Antibody Fv changes against a FlgN family protein

The target, a FlgN family protein from Desulfurobacterium thermolithotrophum: MDVIKVLENFKSLLIKEKSLLIKGVIDEETTNELSQLEKKKLDILSELSQLDVKALKQYSSLLREIEQLNKEIESLILNNLHFIESILKEIFPERETVYGSDGKNLGEVSIFNRKI

The starting Fv: VH: QVQLQESGPGLVKPSETLSLTCTVSGGPIILSFYQWGWIRQPPGKGLEWIGSIYSNGRANYNPSLKSRVTISVDTSKNQFSLKMNSMTAADTAVYYCARAELSFLSGDGVSRGYRLDYWGQGTLVTVSS VL: QSALTQPPSVSGAPGQRVAISCTGSSANIGAGYGVHWYQQLPRTAPKLLIYGNSDRASGVPDRFSGSQSGTSASLVITGLQPEDEADYFCQSWDSSSRSYVFGTGTKVTVL

Modelled complex:
């Protein structure tokens, strides 16, 4: 009973995260919202890890949707990070890694990430 | 494309603390469906899971090692680390870091589990006086 | 603790079929946690071979197959090749110890 509510909530979070990543807006509000979504996702994963696999058996279709959404989100995150790193390397060719220390500070303009 | 690389000392004295770091490249450590793990293998023997950690700092430990093991994550450096106290000769092993991917499905149905899809090359740690 | 039980060794001639058993309990394989298999060539890190009982990792030839029944799993190698000579480990999750558990390992020898 609570399992389907947890899974539907998880799907809703993934749909929202995907929507934010597709828009590609890079500001503090969006970065904070993505960070909060990641925390909620990890809380749900912790709940799901405690369930008997038999309790999940009847939800294979929903679980497939959830895994597909997560793979799409992973691809979007990787593509966005790769693109930003490529632009920074073209503008600042002597920078070795964007995120050696202060490279995270792309102008106090929140990029995803101080967290890369 | 994701790569993991262990770093740390190859020699540790008895009773001292081992400290290893795993650097992840080719992808961010913050992805939700992964745990980041440490596994060891004594020479000529099998694999033993030490522990693993989510990017938010929640960790699981092998109960037989838990009292002397701490795993931590630094998302800003894209790294995770192992500390193991009170080392003895029995702790001599190759230490691997690895990424563990959560899946709920297999080809024939629901089958929840974590699979270790990327491994570091391993680093030998010898405990010797 | 410990380990899923595997035979210490199996052998076969090139072209033959070998099977490696992985025996667990109701707290791991029997509870429906997926069984994963790793190939470890000499002096190398383990490499994921089979996951979720039967799915092949990318680049793994179809002569490797896996299955699960009850509290046990099996890895089968058909058409055995010299390069298959390695150590093979199964792995699952154990709910009672909240631990990843590995099998004891099986050395495959190609005669």
């Amino acid at each position: 009973m609570d399992v389907i509510k947890v899974l539907e909530n998880f799907k809703s979070l993934l749909i929202k995260e995907k929507s934010l990543l597709i828009k590609g807006v890079i500001d503090e509000e969006t970065t904070n919202e993505l960070s909060q979504l990641e925390k909620k996702k990890l809380d749900i994963l912790s709940e799901l890890s405690q369930l008997d696999v038999k309790a999940l058996k009847q939800y294979s279709s929903l679980l497939r949707e959830i895994e597909q959404l997560n793979k799409e989100i992973e691809s979007l995150i990787l593509n966005n990070l790769h693109f930003i790193e490529s632009i920074l390397k073209e503008i600042f060719p002597e920078r070795e890694t964007v995120y050696g220390s202060d490279g995270k500070n792309l102008g106090e303009v929140s990029i995803f990430n101080r967290k890369i | 494309q994701v790569q993991l690389q262990e770093s740390g000392p190859g020699l540790v004295k008895p009773s001292e603390t081992l400290s290893l770091t795993c650097t992840v490249s080719g992808g961010p450590i913050i992805l939700s469906f992964y745990q980041w793990g440490w596994i060891r293998q004594p020479p000529g023997k099998g694999l033993e899971w030490i522990g693993s950690i989510y990017s938010n700092g929640r960790a699981n430990y092998n109960p037989s090692l838990k009292s002397r093991v701490t795993i931590s994550v630094d998302t800003s450096k894209n790294q995770f680390s192992l500390k193991m106290n009170s080392m003895t000769a029995a702790d001599t092993a190759v230490y691997y870091c690895a990424r563990a991917e959560l899946s709920f499905l297999s080809g024939d149905g629901v089958s929840r589990g974590y699979r270790l899809d990327y491994w570091g090359q391993g680093t030998l740690v010898t405990v010797s006086s | 603790q410990s380990a899923l039980t595997q035979p210490p060794s199996v052998s076969g001639a090139p072209g033959q079929r070998v099977a490696i058993s992985c025996t667990g309990s109701s707290a791991n394989i029997g509870a429906g946690y997926g069984v994963h298999w790793y190939q470890q060539l000499p002096r190398t890190a383990p490499k994921l071979l089979i996951y979720g009982n039967s799915d092949r990792a990318s680049g793994v030839p179809d002569r490797f197959s896996g299955s699960q029944s009850g509290t046990s799993a099996s890895l089968v190698i058909t058409g055995l090749q010299p390069e298959d000579e390695a150590d093979y480990f199964c792995q699952s999750w154990d709910s009672s110890s909240r631990s990843y558990v590995f099998g004891t390992g099986t050395k495959v020898t190609v005669l």

The site is a mostly helical surface, where hydrophobic residues such as Leu45 and Leu63 lie among charged ones such as Glu67 and Glu74. All structures and binding effects here are computed predictions, not measurements. Antibody residues are marked HC or LC and numbered sequentially along each chain; unmarked residues are the target's. Each mutant is compared with the parent, the best design so far.

With HC p.Arg112Leu + LC p.Trp93Arg, the binder is predicted to bind better. In CDR-H3, HC Arg112 hydrogen-bonds to the backbone of Leu48, Ser49 and Leu51, whereas leucine rests against Ser49 and Leu56. In CDR-L3, LC Arg93 reaches the Ser49 backbone, where tryptophan has no lasting contact. One arginine may be taking over part of the other's job, though their shares of the gain are unknown. This becomes the parent.

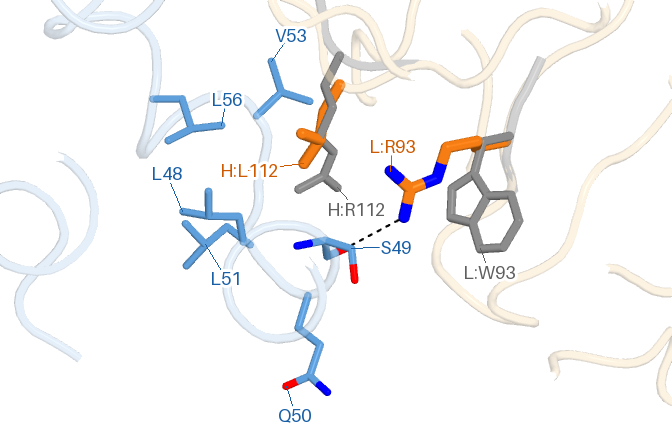
HC p.Arg112Leu + LC p.Trp93Arg near target Leu48, Ser49, Leu51 and Leu56, with old side chains gray, new ones orange and target residues blue. Throughout, dashed lines are the polar contacts of just the one model drawn; the text goes by what most predictions agree on, which may be fewer bonds.

HC p.Tyr34Glu + LC p.Gly32Val versus the parent gives the parent a large predicted advantage. In CDR-H1, the tyrosine's hydrogen bond to Glu74 gives way to two neighboring negative charges, and the pose moves. Repulsion is the likely problem, since LC position 32 only grazes Val53 either way.

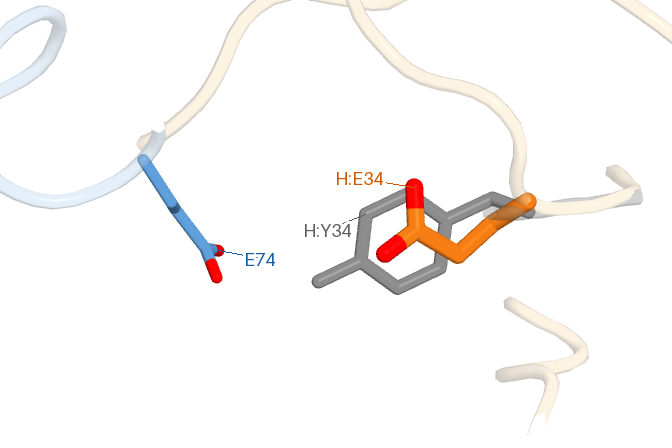
HC p.Tyr34Glu beside target Glu74.

HC p.Gln35Ser + HC p.Val110Leu destabilizes the modelled complex. Neither residue at HC 35 holds a contact. HC Val110, in CDR-H3, nestles among Leu56, Lys57, Ser60 and Leu63; leucine gains Val53 but loses the last two, suggesting that the longer side chain fits poorly.

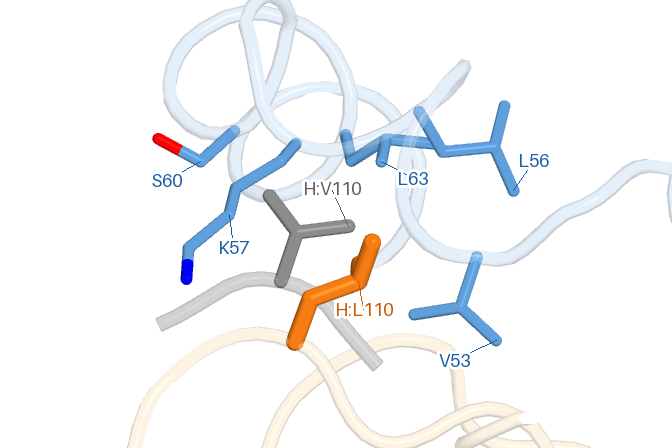
HC p.Val110Leu with target Val53, Leu56, Lys57, Ser60 and Leu63.

Against the parent, HC p.Arg99His + HC p.Leu105Arg loses on predicted affinity. Both are in CDR-H3, but only HC 105 engages the target. Arginine there trades packing on Ser60 and Leu63 for a salt bridge to Glu67, while sitting near the positive Arg64. The binder shifts, and HC Ser103 and HC Phe104 lose their hydrogen bonds to Glu67, which may outweigh the new bridge.

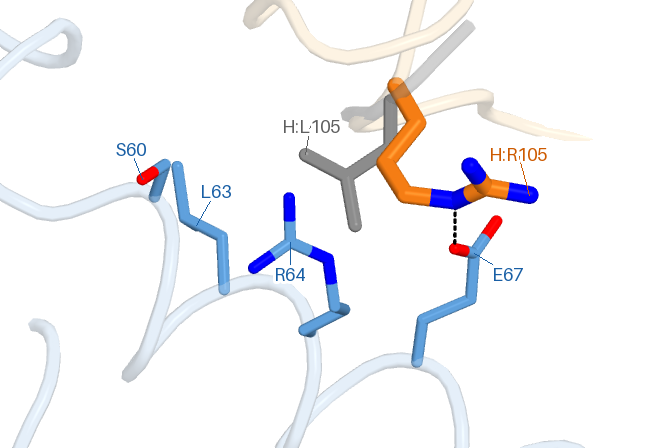
HC p.Leu105Arg with target Ser60, Leu63, Arg64 and Glu67.

With HC p.Ser55Leu + HC p.Ser111Pro + LC p.Tyr33Phe, expected binding stays about the same. The CDR-H2 leucine finds Phe92, the proline adds contact with Val53, Leu56 and Lys57, and LC 33 still meets Val53 without its hydroxyl. In the altered pose, however, HC Phe33 leaves Phe10 and Leu45, so gains and losses may cancel.

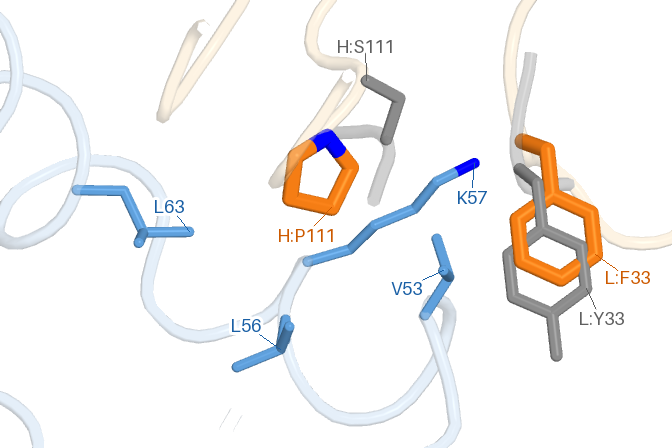
HC p.Ser111Pro + LC p.Tyr33Phe near target Val53, Leu56 and Lys57.

Comparing HC p.Leu31Ser + HC p.Tyr34Arg with the parent, the prediction favors the parent. Both new CDR-H1 residues engage Glu74, serine by a hydrogen bond and arginine by a salt bridge. But the leucine's packing against Glu74 and Ile77 is gone and the pose changes, so complementary charge alone seems insufficient.

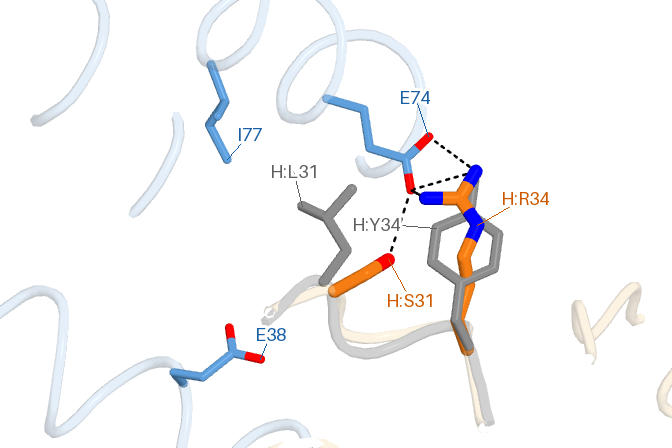
HC p.Leu31Ser + HC p.Tyr34Arg near target Glu74 and Ile77.

HC p.Ser32Arg + HC p.Leu105Tyr leaves the computed stability of the complex roughly unchanged. HC Ser32, in CDR-H1, bonds to Glu38 and touches Lys41 and Leu42. In a shifted pose, arginine instead reaches Glu17, Asn70, Ile73 and Ile77, at the price of lying near the like-charged Lys41. Tyrosine hydrogen-bonds to Arg64 but gives up Ser60 and Leu63. It looks like an even trade.

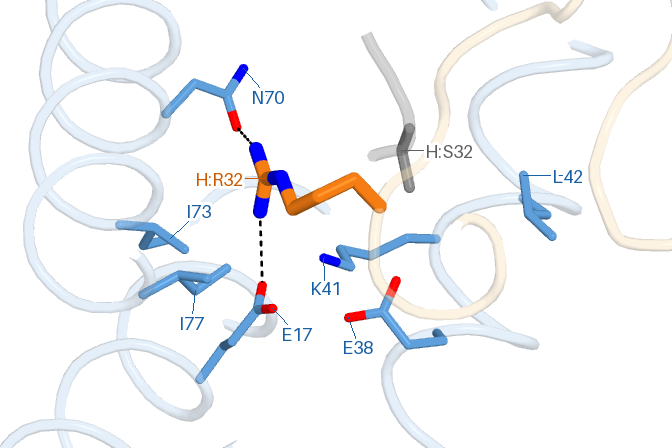
HC p.Ser32Arg with target Glu17, Glu38, Lys41 and Asn70.

HC p.Ser32Arg + HC p.Ser103Pro + HC p.Phe104Leu loses heavily on predicted affinity. The binder repositions, and this time the arginine pairs with Glu74. In CDR-H3, proline cannot supply the serine's hydrogen bond to Glu67, and leucine falls short of Phe10, Leu45 and Leu48, which the ring reaches. Proline may also strain the loop, but no single change can be blamed.

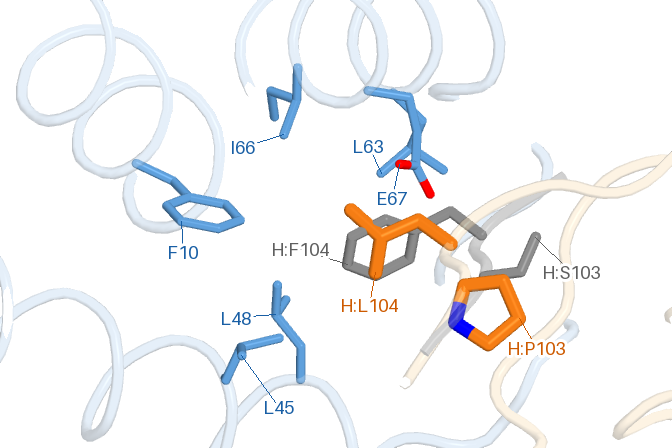
HC p.Phe104Leu + HC p.Ser103Pro near target Phe10, Leu45, Leu48 and Glu67.

With HC p.Tyr34Val + HC p.Glu101Arg + HC p.Ser111Thr, modelled binding improves. Valine gives up the tyrosine's contact with Glu74, while HC 101, in CDR-H3, swaps a salt bridge to Lys71 for one to Glu74. HC 111 just brushes Val53, before and after. Plausibly the smaller valine makes room for arginine to reach the acid, though neither is tested alone. All three carry into the new parent.

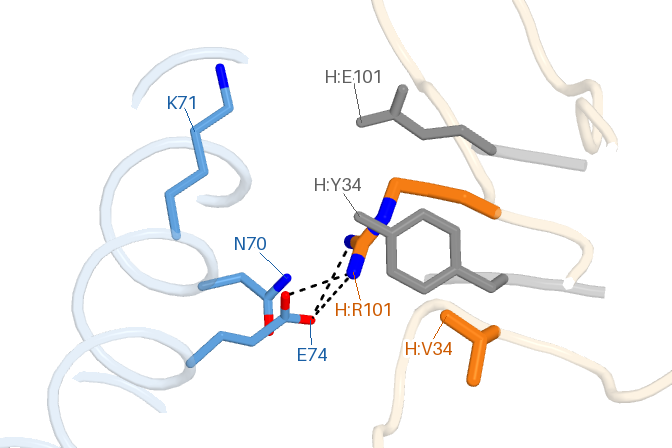
HC p.Glu101Arg + HC p.Tyr34Val near target Lys71 and Glu74.

Between HC p.Ser32Gln and the parent, the computed advantage goes to the parent. Serine now hydrogen-bonds to Glu38 and Lys41. Glutamine keeps Lys41 but exchanges Glu38 for Glu17. As this is the only change, the short side chain seems to suit this spot better than the longer amide.

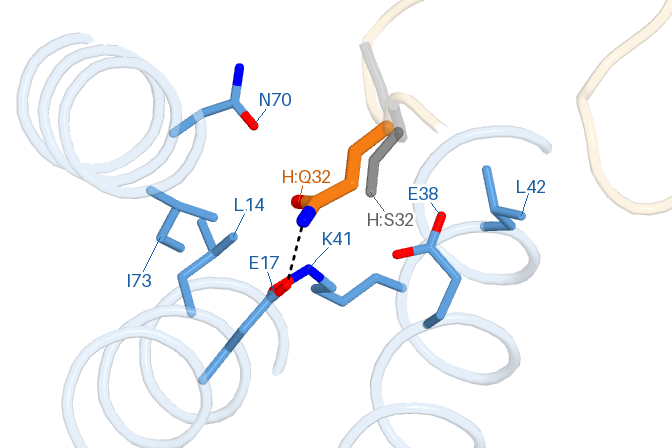
HC p.Ser32Gln with target Glu17, Glu38 and Lys41.

HC p.Phe104Leu + HC p.Leu116Phe has little effect on the predicted complex. Leucine at HC 104 loses Leu45, Leu48 and Leu63, gains Ile66 and keeps the backbone hydrogen bond to Glu67. HC 116 has no stable contact either way. The ring is therefore replaceable in this background, which cautions against pinning the earlier large loss on that leucine.

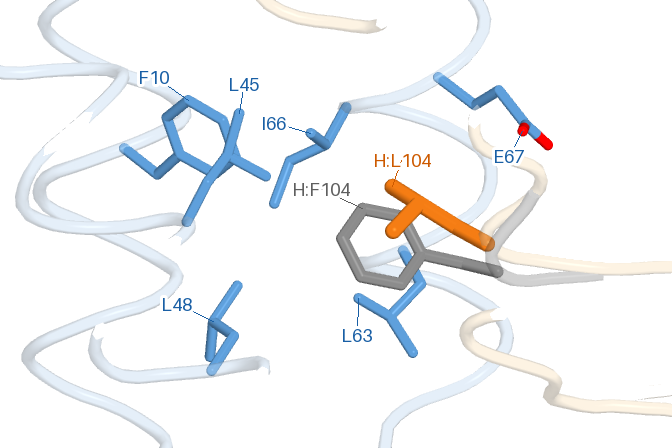
HC p.Phe104Leu with target Leu45, Leu48, Leu63, Ile66 and Glu67.

HC p.Gly26Arg + LC p.Gly32Ser ties with the parent on expected affinity. The CDR-H1 glycine only skims Leu78, and arginine finds no partner. In CDR-L1, serine adds a faint touch on Lys57 to the one on Val53. Both positions appear peripheral.

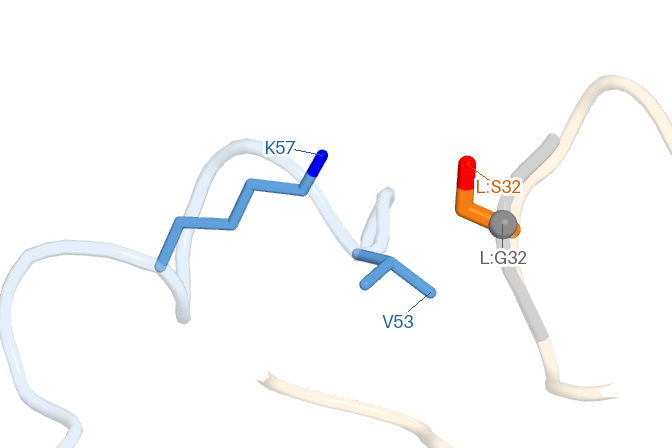
LC p.Gly32Ser near target Val53 and Lys57.

With HC p.Arg58Asn, predicted binding is much as before. This CDR-H2 arginine forms a salt bridge with Asp43, and asparagine replaces it with nothing. The bridge apparently contributes little, as is common for charge pairs open to water.

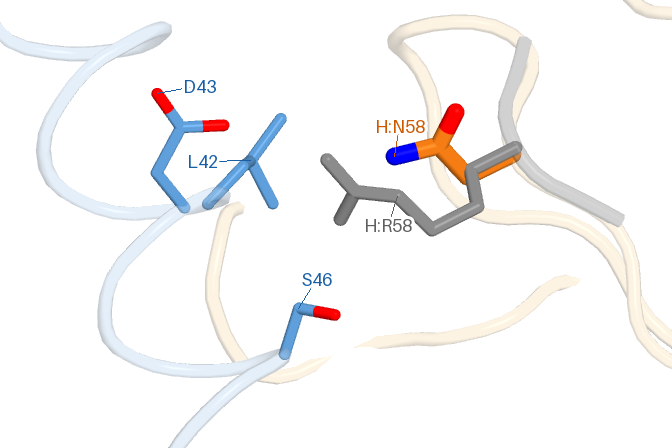
HC p.Arg58Asn near target Leu42, Asp43 and Ser46.

HC p.Phe104Tyr + HC p.Leu105Trp versus the parent comes out strongly for the parent in the prediction. Tyrosine stays among hydrophobic residues but loses the backbone bond to Glu67, while tryptophan touches only Ser60 and Arg64, as leucine does. The pose slips, and HC Phe33 comes off Phe10 and Leu45. A buried hydroxyl, the added bulk, or both could be responsible.

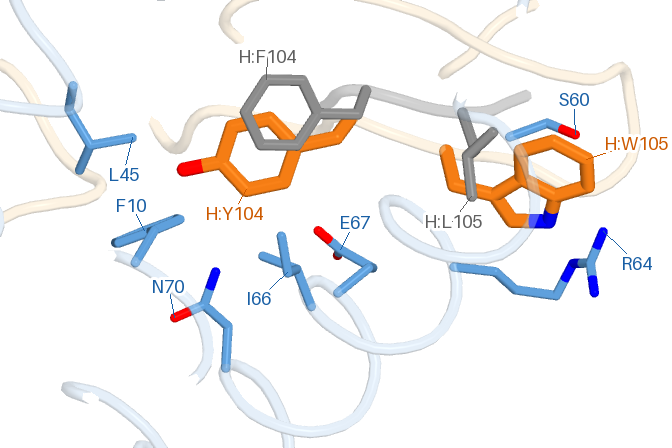
HC p.Phe104Tyr + HC p.Leu105Trp near target Phe10, Leu45, Arg64 and Glu67.

HC p.Tyr54Ser stabilizes the modelled complex. The CDR-H2 tyrosine leans on Leu42, whereas serine makes no persistent contact. HC Ser32 picks up Leu42 and drops its bond to Glu38. The gain belongs to this one change, although the contacts do not explain it. This is the new parent.

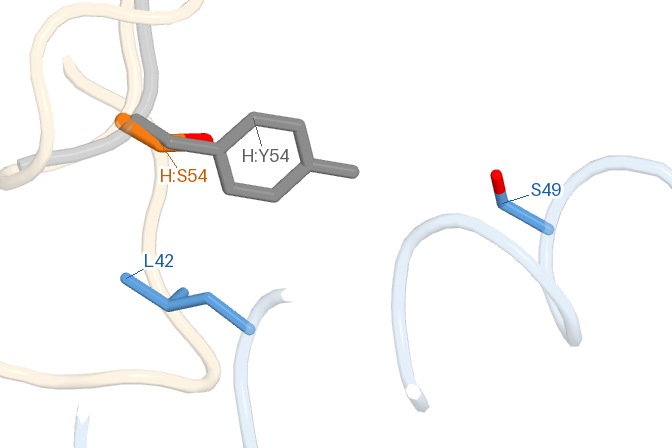
HC p.Tyr54Ser near target Leu42 and Ser49.

Against that parent, HC p.Val110Ile + LC p.Trp93Arg's arginine replaced, that is, HC p.Val110Ile + LC p.Arg93Ser, loses on computed affinity. Isoleucine keeps Lys57, Ser60 and Leu63 but misses Leu56, and serine lacks the arginine's bond to the Ser49 backbone. Either loss could matter.

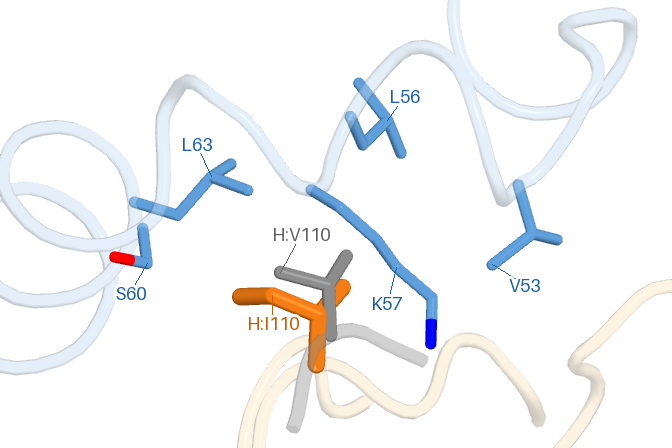
HC p.Val110Ile with target Leu56, Lys57, Ser60 and Leu63.

The best design thus carries HC p.Tyr34Val + p.Tyr54Ser + p.Glu101Arg + p.Ser111Thr + p.Arg112Leu and LC p.Trp93Arg. It is predicted to bind far better than the start, with a confidently modelled interface: VH: QVQLQESGPGLVKPSETLSLTCTVSGGPIILSFVQWGWIRQPPGKGLEWIGSISSNGRANYNPSLKSRVTISVDTSKNQFSLKMNSMTAADTAVYYCARARLSFLSGDGVTLGYRLDYWGQGTLVTVSS VL: QSALTQPPSVSGAPGQRVAISCTGSSANIGAGYGVHWYQQLPRTAPKLLIYGNSDRASGVPDRFSGSQSGTSASLVITGLQPEDEADYFCQSRDSSSRSYVFGTGTKVTVL

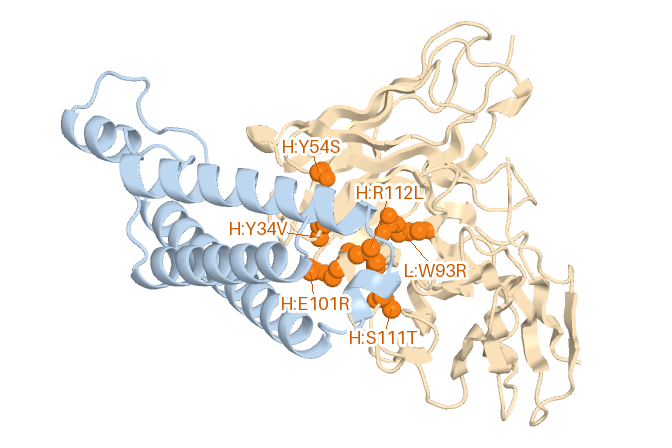
The whole final complex, with the target pale blue, the binder pale orange and side chains that differ from the start as orange spheres.

Overall, the predictions favor well-fitted hydrophobic side chains on these helices: phenylalanine at HC 33 against Phe10 and Leu45, phenylalanine or leucine at HC 104 with its backbone bonded to Glu67, valine at HC 110, and leucines at HC 31, 105 and 112. Around them, they favor arginine at HC 101 for Glu74, arginine at LC 93 for the Ser49 backbone, and serines at HC 32 and 54. The Asp43 salt bridge looks optional.

They argue against an acid facing Glu74, larger residues at HC 110, enlarging HC 104 and 105 together, and giving up packing for a salt bridge. Most of these lessons come from combined changes, so only the preferences for serine, over glutamine at HC 32 and tyrosine at HC 54, and the indifference at HC 58 rest on single changes.